# Editing a minibinder against BMA-GLB-1

The starting design is an 81-residue, three-helix minibinder that lies against a largely helical surface of BMA-GLB-1, from Onchocercidae. Nothing here is measured: structures and binding outcomes alike are computational predictions.

Target: MSRLVIKAKCMKVLNEAGRVGTDDEAIQHGKNFYKFMFGHHPDLRVFFKGAENFTPADVQNSDRFAKQGNKNSSLILYFLNRQKLLLAVRIIINTYDDPETFRAYARETINRHIKFKIDRALWLAFFTVLVNSLKEHTIIDEEAEKAFLQIGKEFSDECLKHIIALNLCN

Starting design: MSEEKYDEKLERFWEKVKKHIKEDNLDEIKKEFEDFINSLFKEYFKYPPDPDIYDRFYKKFKKVFKELWEEFKEEIKKIKK

Co-folded model of the target and the binder:
């Protein structure tokens, strides 16, 4: 598949899946993402301060992954946190048809996270978790799944290249 | 100079927006959203590779945030109900 075709397949899925419900459905969709991550990738919990030992049951029962801060703003805070999760994905996918900007974004993502020492495998696992989470609520054909995983692999590969380059430049 | 994390910028943005929600002022909410976007863009490219890449990325970045504004606007309307 060309880069434009890969981008288009991923954008179609995001546009169809990104707005499923705003109340109970959206909250449960967000919980399902973290339940899958923490259940199948428990080593990634280290990046979630205060939830480093959460089980999927803890995620299901937690206000952190749903809402409950200020009552009059709880759904908005959940929406904003969900959009933080999707912001990076939307930028990655929107830049994919321009390899130079795509790679530049990958490198800057590493620059912004140097002091957090995030494992590069997180970015690949993130796209796998995202695809599987979306498949629970959206029909994703085999080619669209492959397109998501291809973008995730290329993003992770550029992150790795940059981590190596930064160690040589330090 | 250390830069604020995305989460901290988002929380500060949200506190400002909450004040304008009480005033039913969608125009001021849009201005705060645009200021948030501009603040994030400066953080995203501390060391831009060259001007042409920077300009192309900025166009895509703005497009993504324009889409997010439309979604955010709809969520704000739900709160006022």
């Amino acid at each position: 598949m060309s880069r434009l075709v890969i981008k288009a397949k991923c954008m179609k899925v995001l546009n169809e899946a990104g707005r499923v419900g705003t109340d109970d459905e959206a909250i449960q969709h967000g919980k399902n993402f973290y339940k899958f991550m923490f259940g199948h990738h428990p080593d990634l919990r280290v990046f979630f301060k205060g939830a480093e030992n959460f089980t999927p049951a803890d995620v299901q029962n937690s206000d952190r992954f749903a809402k409950q801060g200020n009552k009059n703003s709880s759904l908005i805070l959940y929406f904003l946190n969900r959009q933080k999760l999707l912001l990076a994905v939307r930028i990655i996918i929107n830049t994919y048809d321009d390899p130079e900007t795509f790679r530049a974004y990958a490198r800057e993502t590493i620059n912004r996270h140097i002091k957090f020492k995030i494992d590069r495998a997180l970015w690949l696992a993130f796209f796998t978790v995202l695809v599987n989470s979306l498949k629970e609520h959206t029909i994703i054909d085999e080619e669209a799944e492959k397109a998501f995983l291809q973008i995730g692999k290329e993003f992770s590969d550029e992150c790795l290249k940059h981590i190596i380059a930064l160690n040589l430049c330090n | 100079m250390s830069e604020e994390k995305y989460d901290e910028k988002l929380e500060r943005f949200w506190e400002k927006v909450k004040k304008h929600i009480k005033e039913d002022n969608l125009d001021e909410i849009k201005k705060e959203f645009e200021d948030f976007i501009n603040s994030l863009f400066k953080e995203y490219f501390k060391y831009p590779p060259d001007p042409d890449i920077y300009d192309r990325f900025y166009k895509k970045f703005k497009k993504v945030f324009k889409e997010l504004w439309e979604e955010f606007k709809e969520e704000i309307k739900k709160i006022k109900k």

Binder helix 3 supplies most of the interface. Its F57, V64, L68 and F72 cover a stretch from target F79 to Y105, while its R56, K60 and E71 form salt bridges. Helix 1 rests on target I76, L80 and K84, and Y44 of helix 2 meets target I91, Y105 and R112. Each variant edits the binder and is compared with the running best.

## E43→Y and R56→P

Q: Is this variant predicted to bind better than the running best, worse, or the same?

A: Far worse, and no reliable bound arrangement emerges. In helix 2, E43 only grazes target R112, but R56 in helix 3 pairs with target D98 and E100. Proline removes that charge and may distort the helix.

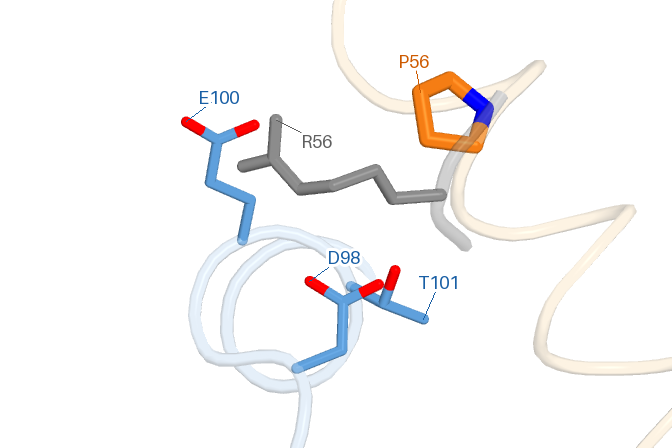
R56→P near target D98, E100 and T101, with the old side chain gray, the new one orange and target residues blue. Here and below, any dashes link polar atoms that lie close in one sampled model; some don't hold up in repeat predictions, and the text doesn't count them.

## K18→R and I76→V

Q: Is this variant a weaker or stronger predicted partner?

A: Apparently neither, so the starting design stays. Lysine and arginine at position 18 in helix 1 both skim target S73. Binder I76 in helix 3 brushes target I76, while valine makes no lasting contact. Conservative swaps at the margin seem to matter little.

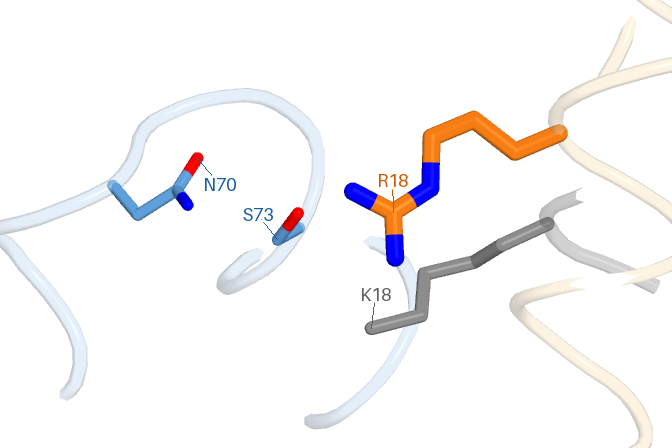
K18→R beside target N70 and S73.

## E67→D and E71→L

Q: True or false: these edits would boost predicted affinity.

A: True, by a large margin, and both are carried forward. In helix 3, E71 gives up a salt bridge to target R90 and a hydrogen bond to target Q83. Leucine keeps the contact with target F79 and adds target G18 and R19. Nearby, E67 hardly reaches target R90, whereas aspartate settles against target N15. Engaging this further patch plausibly outweighs the lost polar bonds, though neither edit is tested alone.

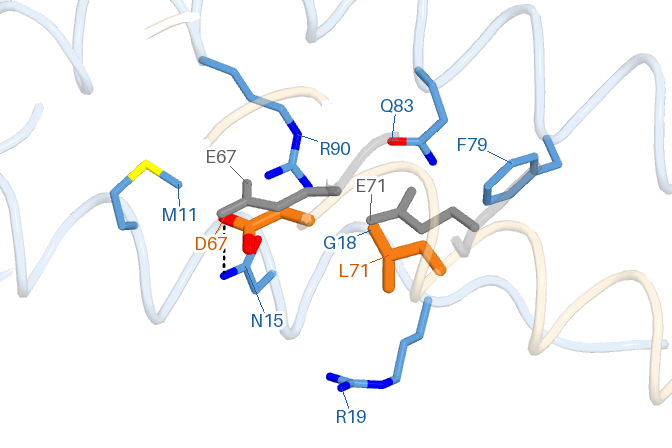
E71→L and E67→D among target N15, G18, R19, F79, Q83 and R90.

## F13→K and Y44→H

Q: Which direction does modelled binding move?

A: Downward. F13 in helix 1 rests on target L80, a nonpolar contact that lysine abandons. Histidine at 44 still meets target L87, A88 and I91 and bonds to target Y105, but lacks tyrosine's hydrogen bond to the target K84 backbone. Either loss could be responsible.

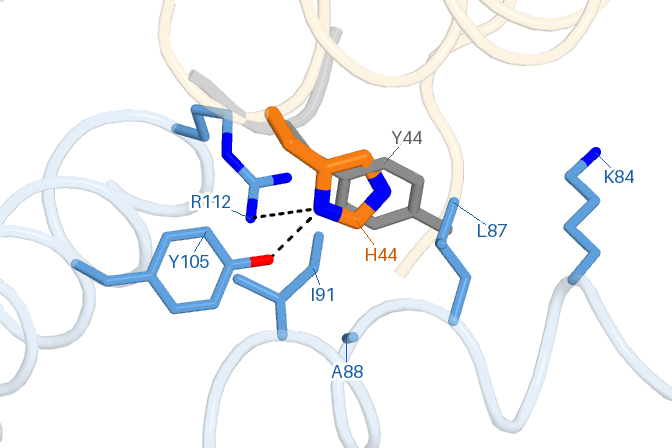
Y44→H with target K84, L87, A88, I91 and Y105.

## Y6→F, K63→E and V64→I

Q: What do these edits do to predicted binding?

A: They strengthen it, giving a new running best. In helix 3, K63 scarcely meets target N94, while glutamate forms a salt bridge with target K7. Isoleucine at 64 keeps valine's contacts with target R90 and N94 and adds target I91. In helix 1, phenylalanine stays on target K84 and trades a hydrogen bond to target N81 for packing. Charge pairing and fuller packing may both contribute.

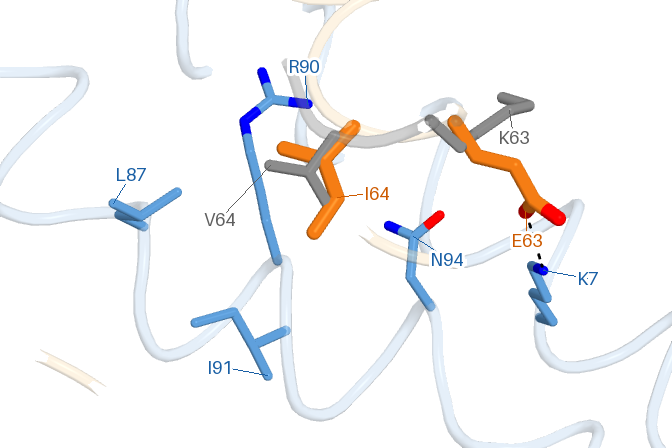
V64→I and K63→E near target K7, R90, I91 and N94.

## Y44→F and F45→D

Q: Is computed binding better, worse, or the same with this pair?

A: Worse. Without its hydroxyl, residue 44 loses the bond to the target K84 backbone and shifts from target L87 and A88 toward target Y105 and R112. In the adjoining loop, F45 lies against target Y105, but aspartate merely grazes target R112. Both the hydroxyl and the loop's ring may matter.

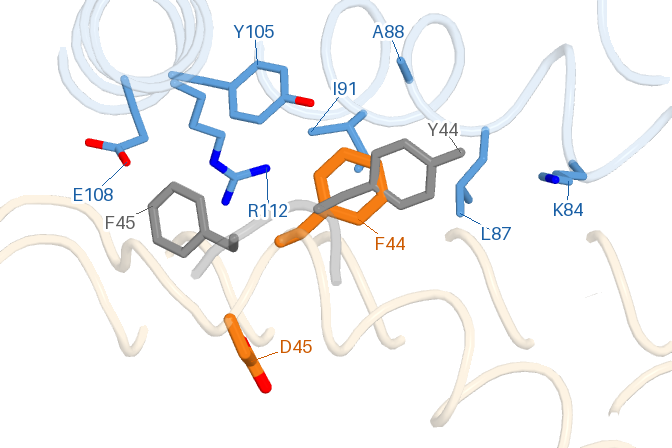
Y44→F and F45→D amid target K84, L87, A88, Y105 and R112.

## F13→L and L68→F

Q: Should we expect a weaker or stronger partner?

A: Much weaker, by the prediction. Leucine at 13 lets go of target L80, as lysine does, suggesting that nonpolar character alone is insufficient. Phenylalanine at 68 retains target Q83 and R90 and adds target L87. However, binder F36 leaves target L80 and binder F41 leaves target I91, so the surrounding fit may be disturbed.

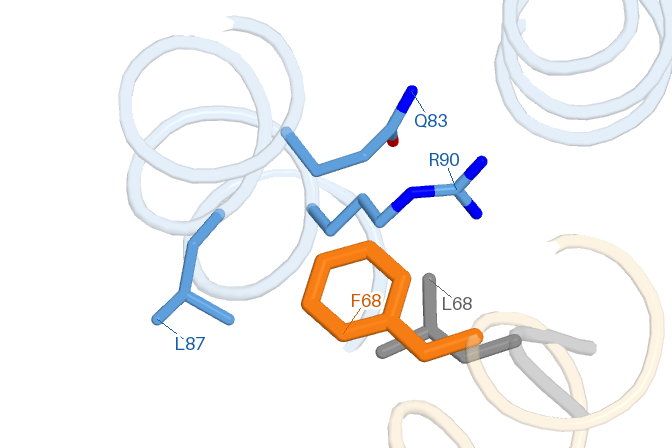
L68→F against target Q83, L87 and R90.

## Y47→S and L71→A

Q: True or false: this pair would raise modelled affinity.

A: False; it goes down. Alanine at 71 still touches target F79 but falls short of target G18 and R19, consistent with leucine's reach being useful. In the loop, serine keeps the backbone hydrogen bond to target E108 but loses tyrosine's packing there.

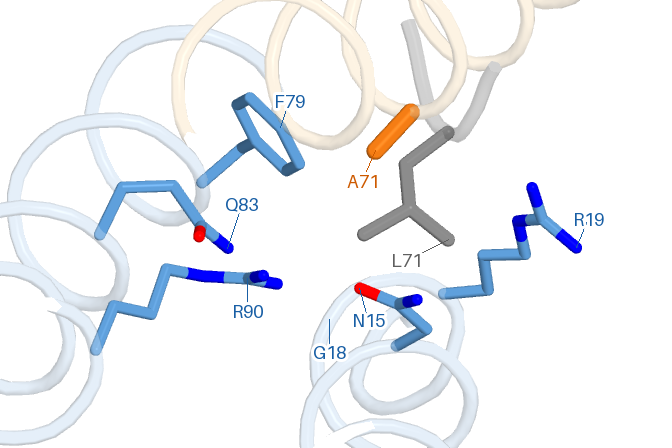
L71→A near target G18, R19 and F79.

## E11→L, I53→Q and F72→W

Q: Which way does predicted binding move?

A: Sharply downward, with no dependable placement on the target. In the running best, E11 in helix 1 has no stable target contact, loop residue I53 leans on target E100, and F72 fits against target I76 and F79. Tryptophan might crowd that site, but there are no trustworthy new contacts to confirm it.

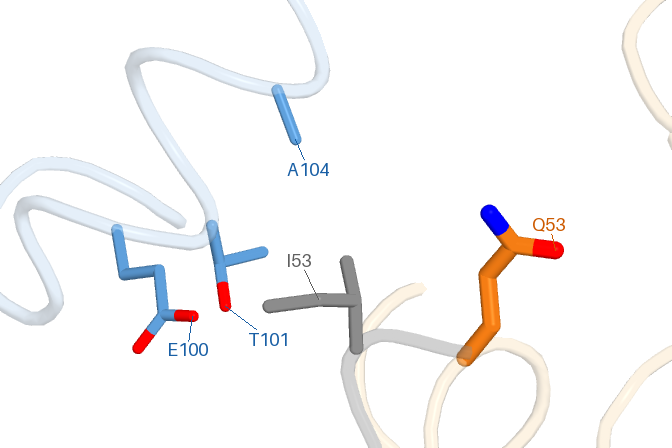
I53→Q, with the variant laid onto the earlier design's pose, near target E100, T101 and A104.

## L10→F and L40→P

Q: What does this pair do to computed binding?

A: It weakens it greatly, leaving the binder's position uncertain. L10 in helix 1 sits on target L77 and L80, where a ring may be too bulky. L40 only brushes target L87, but proline could break helix 2, so the cause remains open.

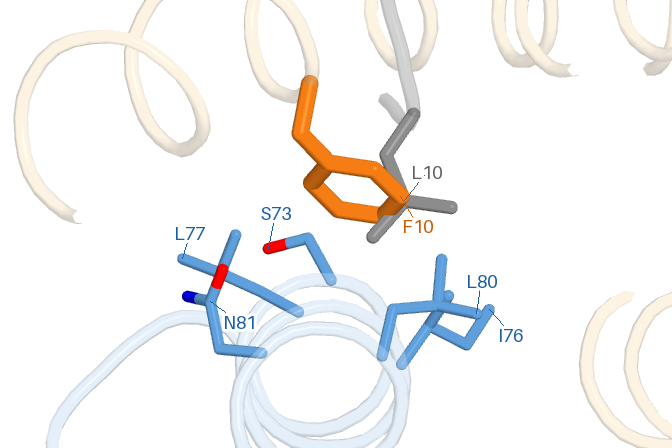
L10→F beside target I76, L77 and L80.

## F36→W and L40→G

Q: Is this variant expected to bind better, worse, or the same?

A: Far worse, again without a convincing complex. Both edits fall in helix 2. Tryptophan enlarges a ring already resting on target L80, while glycine removes the side chain near target L87 and favors helices poorly. Crowding or a loosened helix could explain the result.

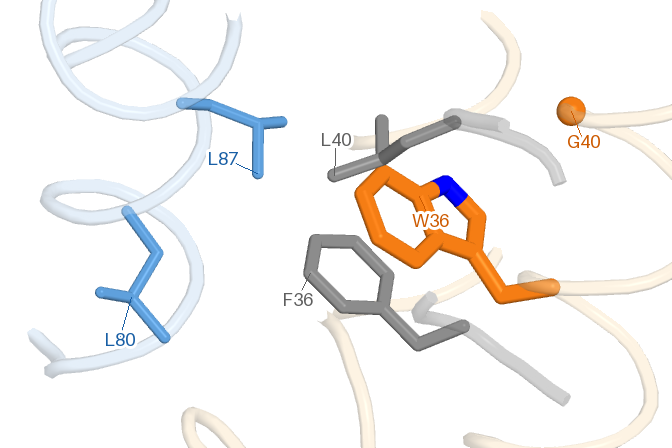
F36→W and L40→G with target L80 and L87.

## L10→I and Y47→H

Q: Does this pair make a weaker or stronger modelled partner?

A: Neither, it appears, and the edits are not kept. Isoleucine holds target L80 while exchanging target L77 for N81. Histidine preserves tyrosine's packing and backbone bond to target E108 and adds another hydrogen bond to it, with no evident net benefit.

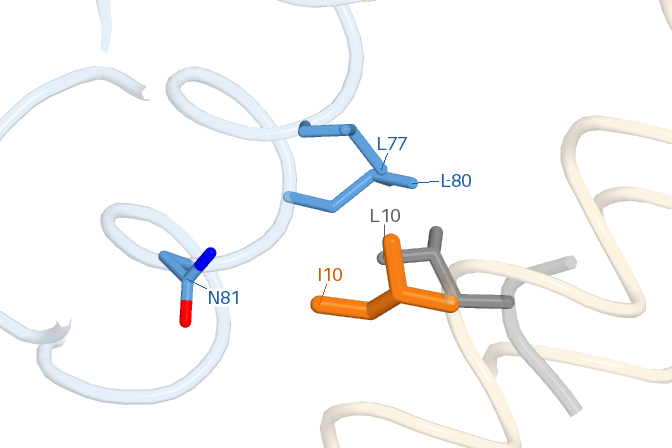
L10→I near target L77, L80 and N81.

## L10→V and S39→D

Q: True or false: these edits would lift computed affinity.

A: True, and this variant becomes the running best. Valine keeps target L77 and L80 and adds target I76. Binder F6 now reaches target L80, binder F13 target I76, and binder F33 target F79, suggesting that a smaller residue lets its neighbors settle closer. Neither serine nor aspartate at 39 in helix 2 holds a target contact, though an indirect contribution is possible.

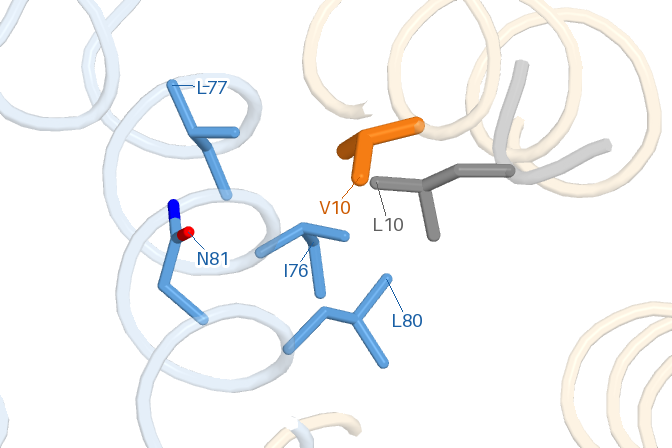
L10→V among target I76, L77, L80 and N81.

## K42→Y, K60→R and I79→V

Q: In which direction does expected binding shift?

A: Steeply downward. Position 42 in helix 2 has no lasting target contact either way. Arginine at 60 keeps lysine's contacts, including the salt bridge to target D97, and adds a bond to the target N94 backbone. Valine in helix 3 keeps target I76 but loses target N72. Elsewhere, binder K46 releases target E108 and R112. These modest changes do not fully explain so large a drop.

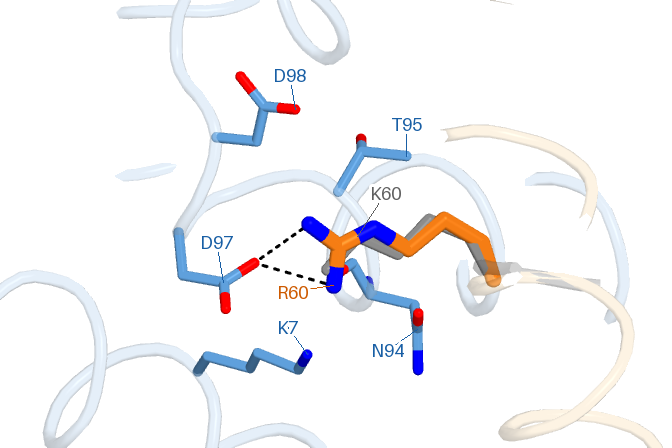
K60→R with target K7, N94, T95 and D97.

## Y44→T and F57→L

Q: What do these edits do to modelled binding?

A: They weaken it. Threonine touches target I91 but gives up tyrosine's bond to the target K84 backbone and its packing on target L87 and A88. Leucine at 57 retains target T101 and Y105 while losing target T95 and A104. The aromatic rings seem to span this surface better.

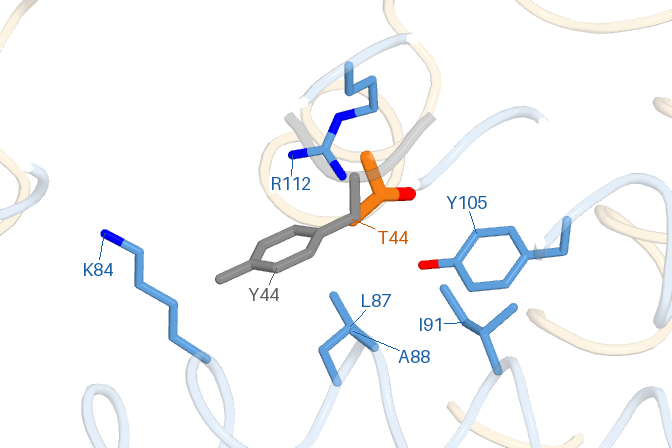
Y44→T near target K84, L87, A88 and I91.

## F45→K and Y47→K

Q: Is predicted binding better, worse, or the same with these lysines?

A: Far worse, and no credible bound structure results. In the running best, F45 lies on target Y105, and binder Y47 on target N111 and R112. Lysines remove both rings and may be repelled by target R112, despite the acidic target E108 nearby.

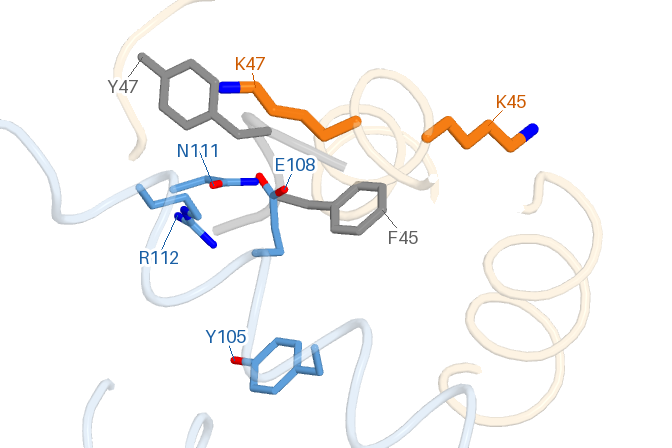
Y47→K and F45→K beside target Y105, E108, N111 and R112.

## The resulting design

The overall best carries Y6→F, L10→V, S39→D, K63→E, V64→I, E67→D and E71→L. It is predicted to bind far better than the start, with a confidently modelled interface.

Final design: MSEEKFDEKVERFWEKVKKHIKEDNLDEIKKEFEDFINDLFKEYFKYPPDPDIYDRFYKKFKEIFKDLWELFKEEIKKIKK

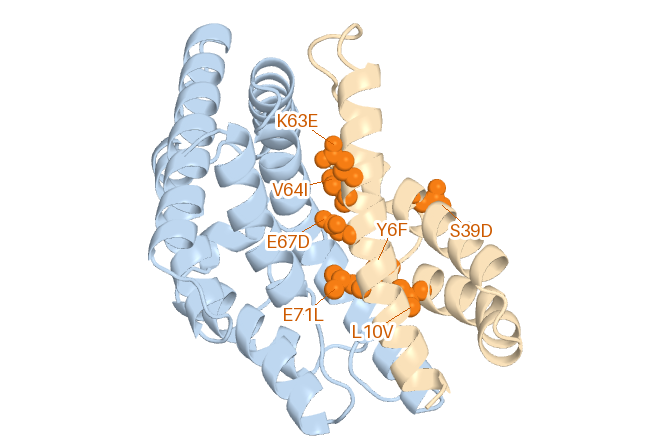
The whole final complex, with the target pale blue, the binder pale orange and side chains that differ from the start as orange spheres.

## What this target wants

The predictions favor a broad nonpolar face edged with matched charges. Because edits come in groups, preferences at single positions are inferences.

The patch around target I76, L77, F79 and L80 suits aromatic binder residues at 6, 13, 36 and 72, with a compact valine at 10. Binder position 44 favors tyrosine, which both packs and bonds to the target K84 backbone. Rings at binder 45, 47 and 57 cover the region around target Y105 and R112, with histidine apparently tolerated at 47.

Along helix 3, the predictions favor isoleucine at 64, aspartate at 67, and leucine at 71 to reach target G18 and R19. Charges pair binder R56 with target D98 and E100, binder K60 with target D97, and binder E63 and E74 with target K7 and R19, respectively.

They disfavor variants that put proline or glycine into helices, replace interface rings with charged or small side chains, or enlarge the already packed binder residues at 10, 36, 68 and 72.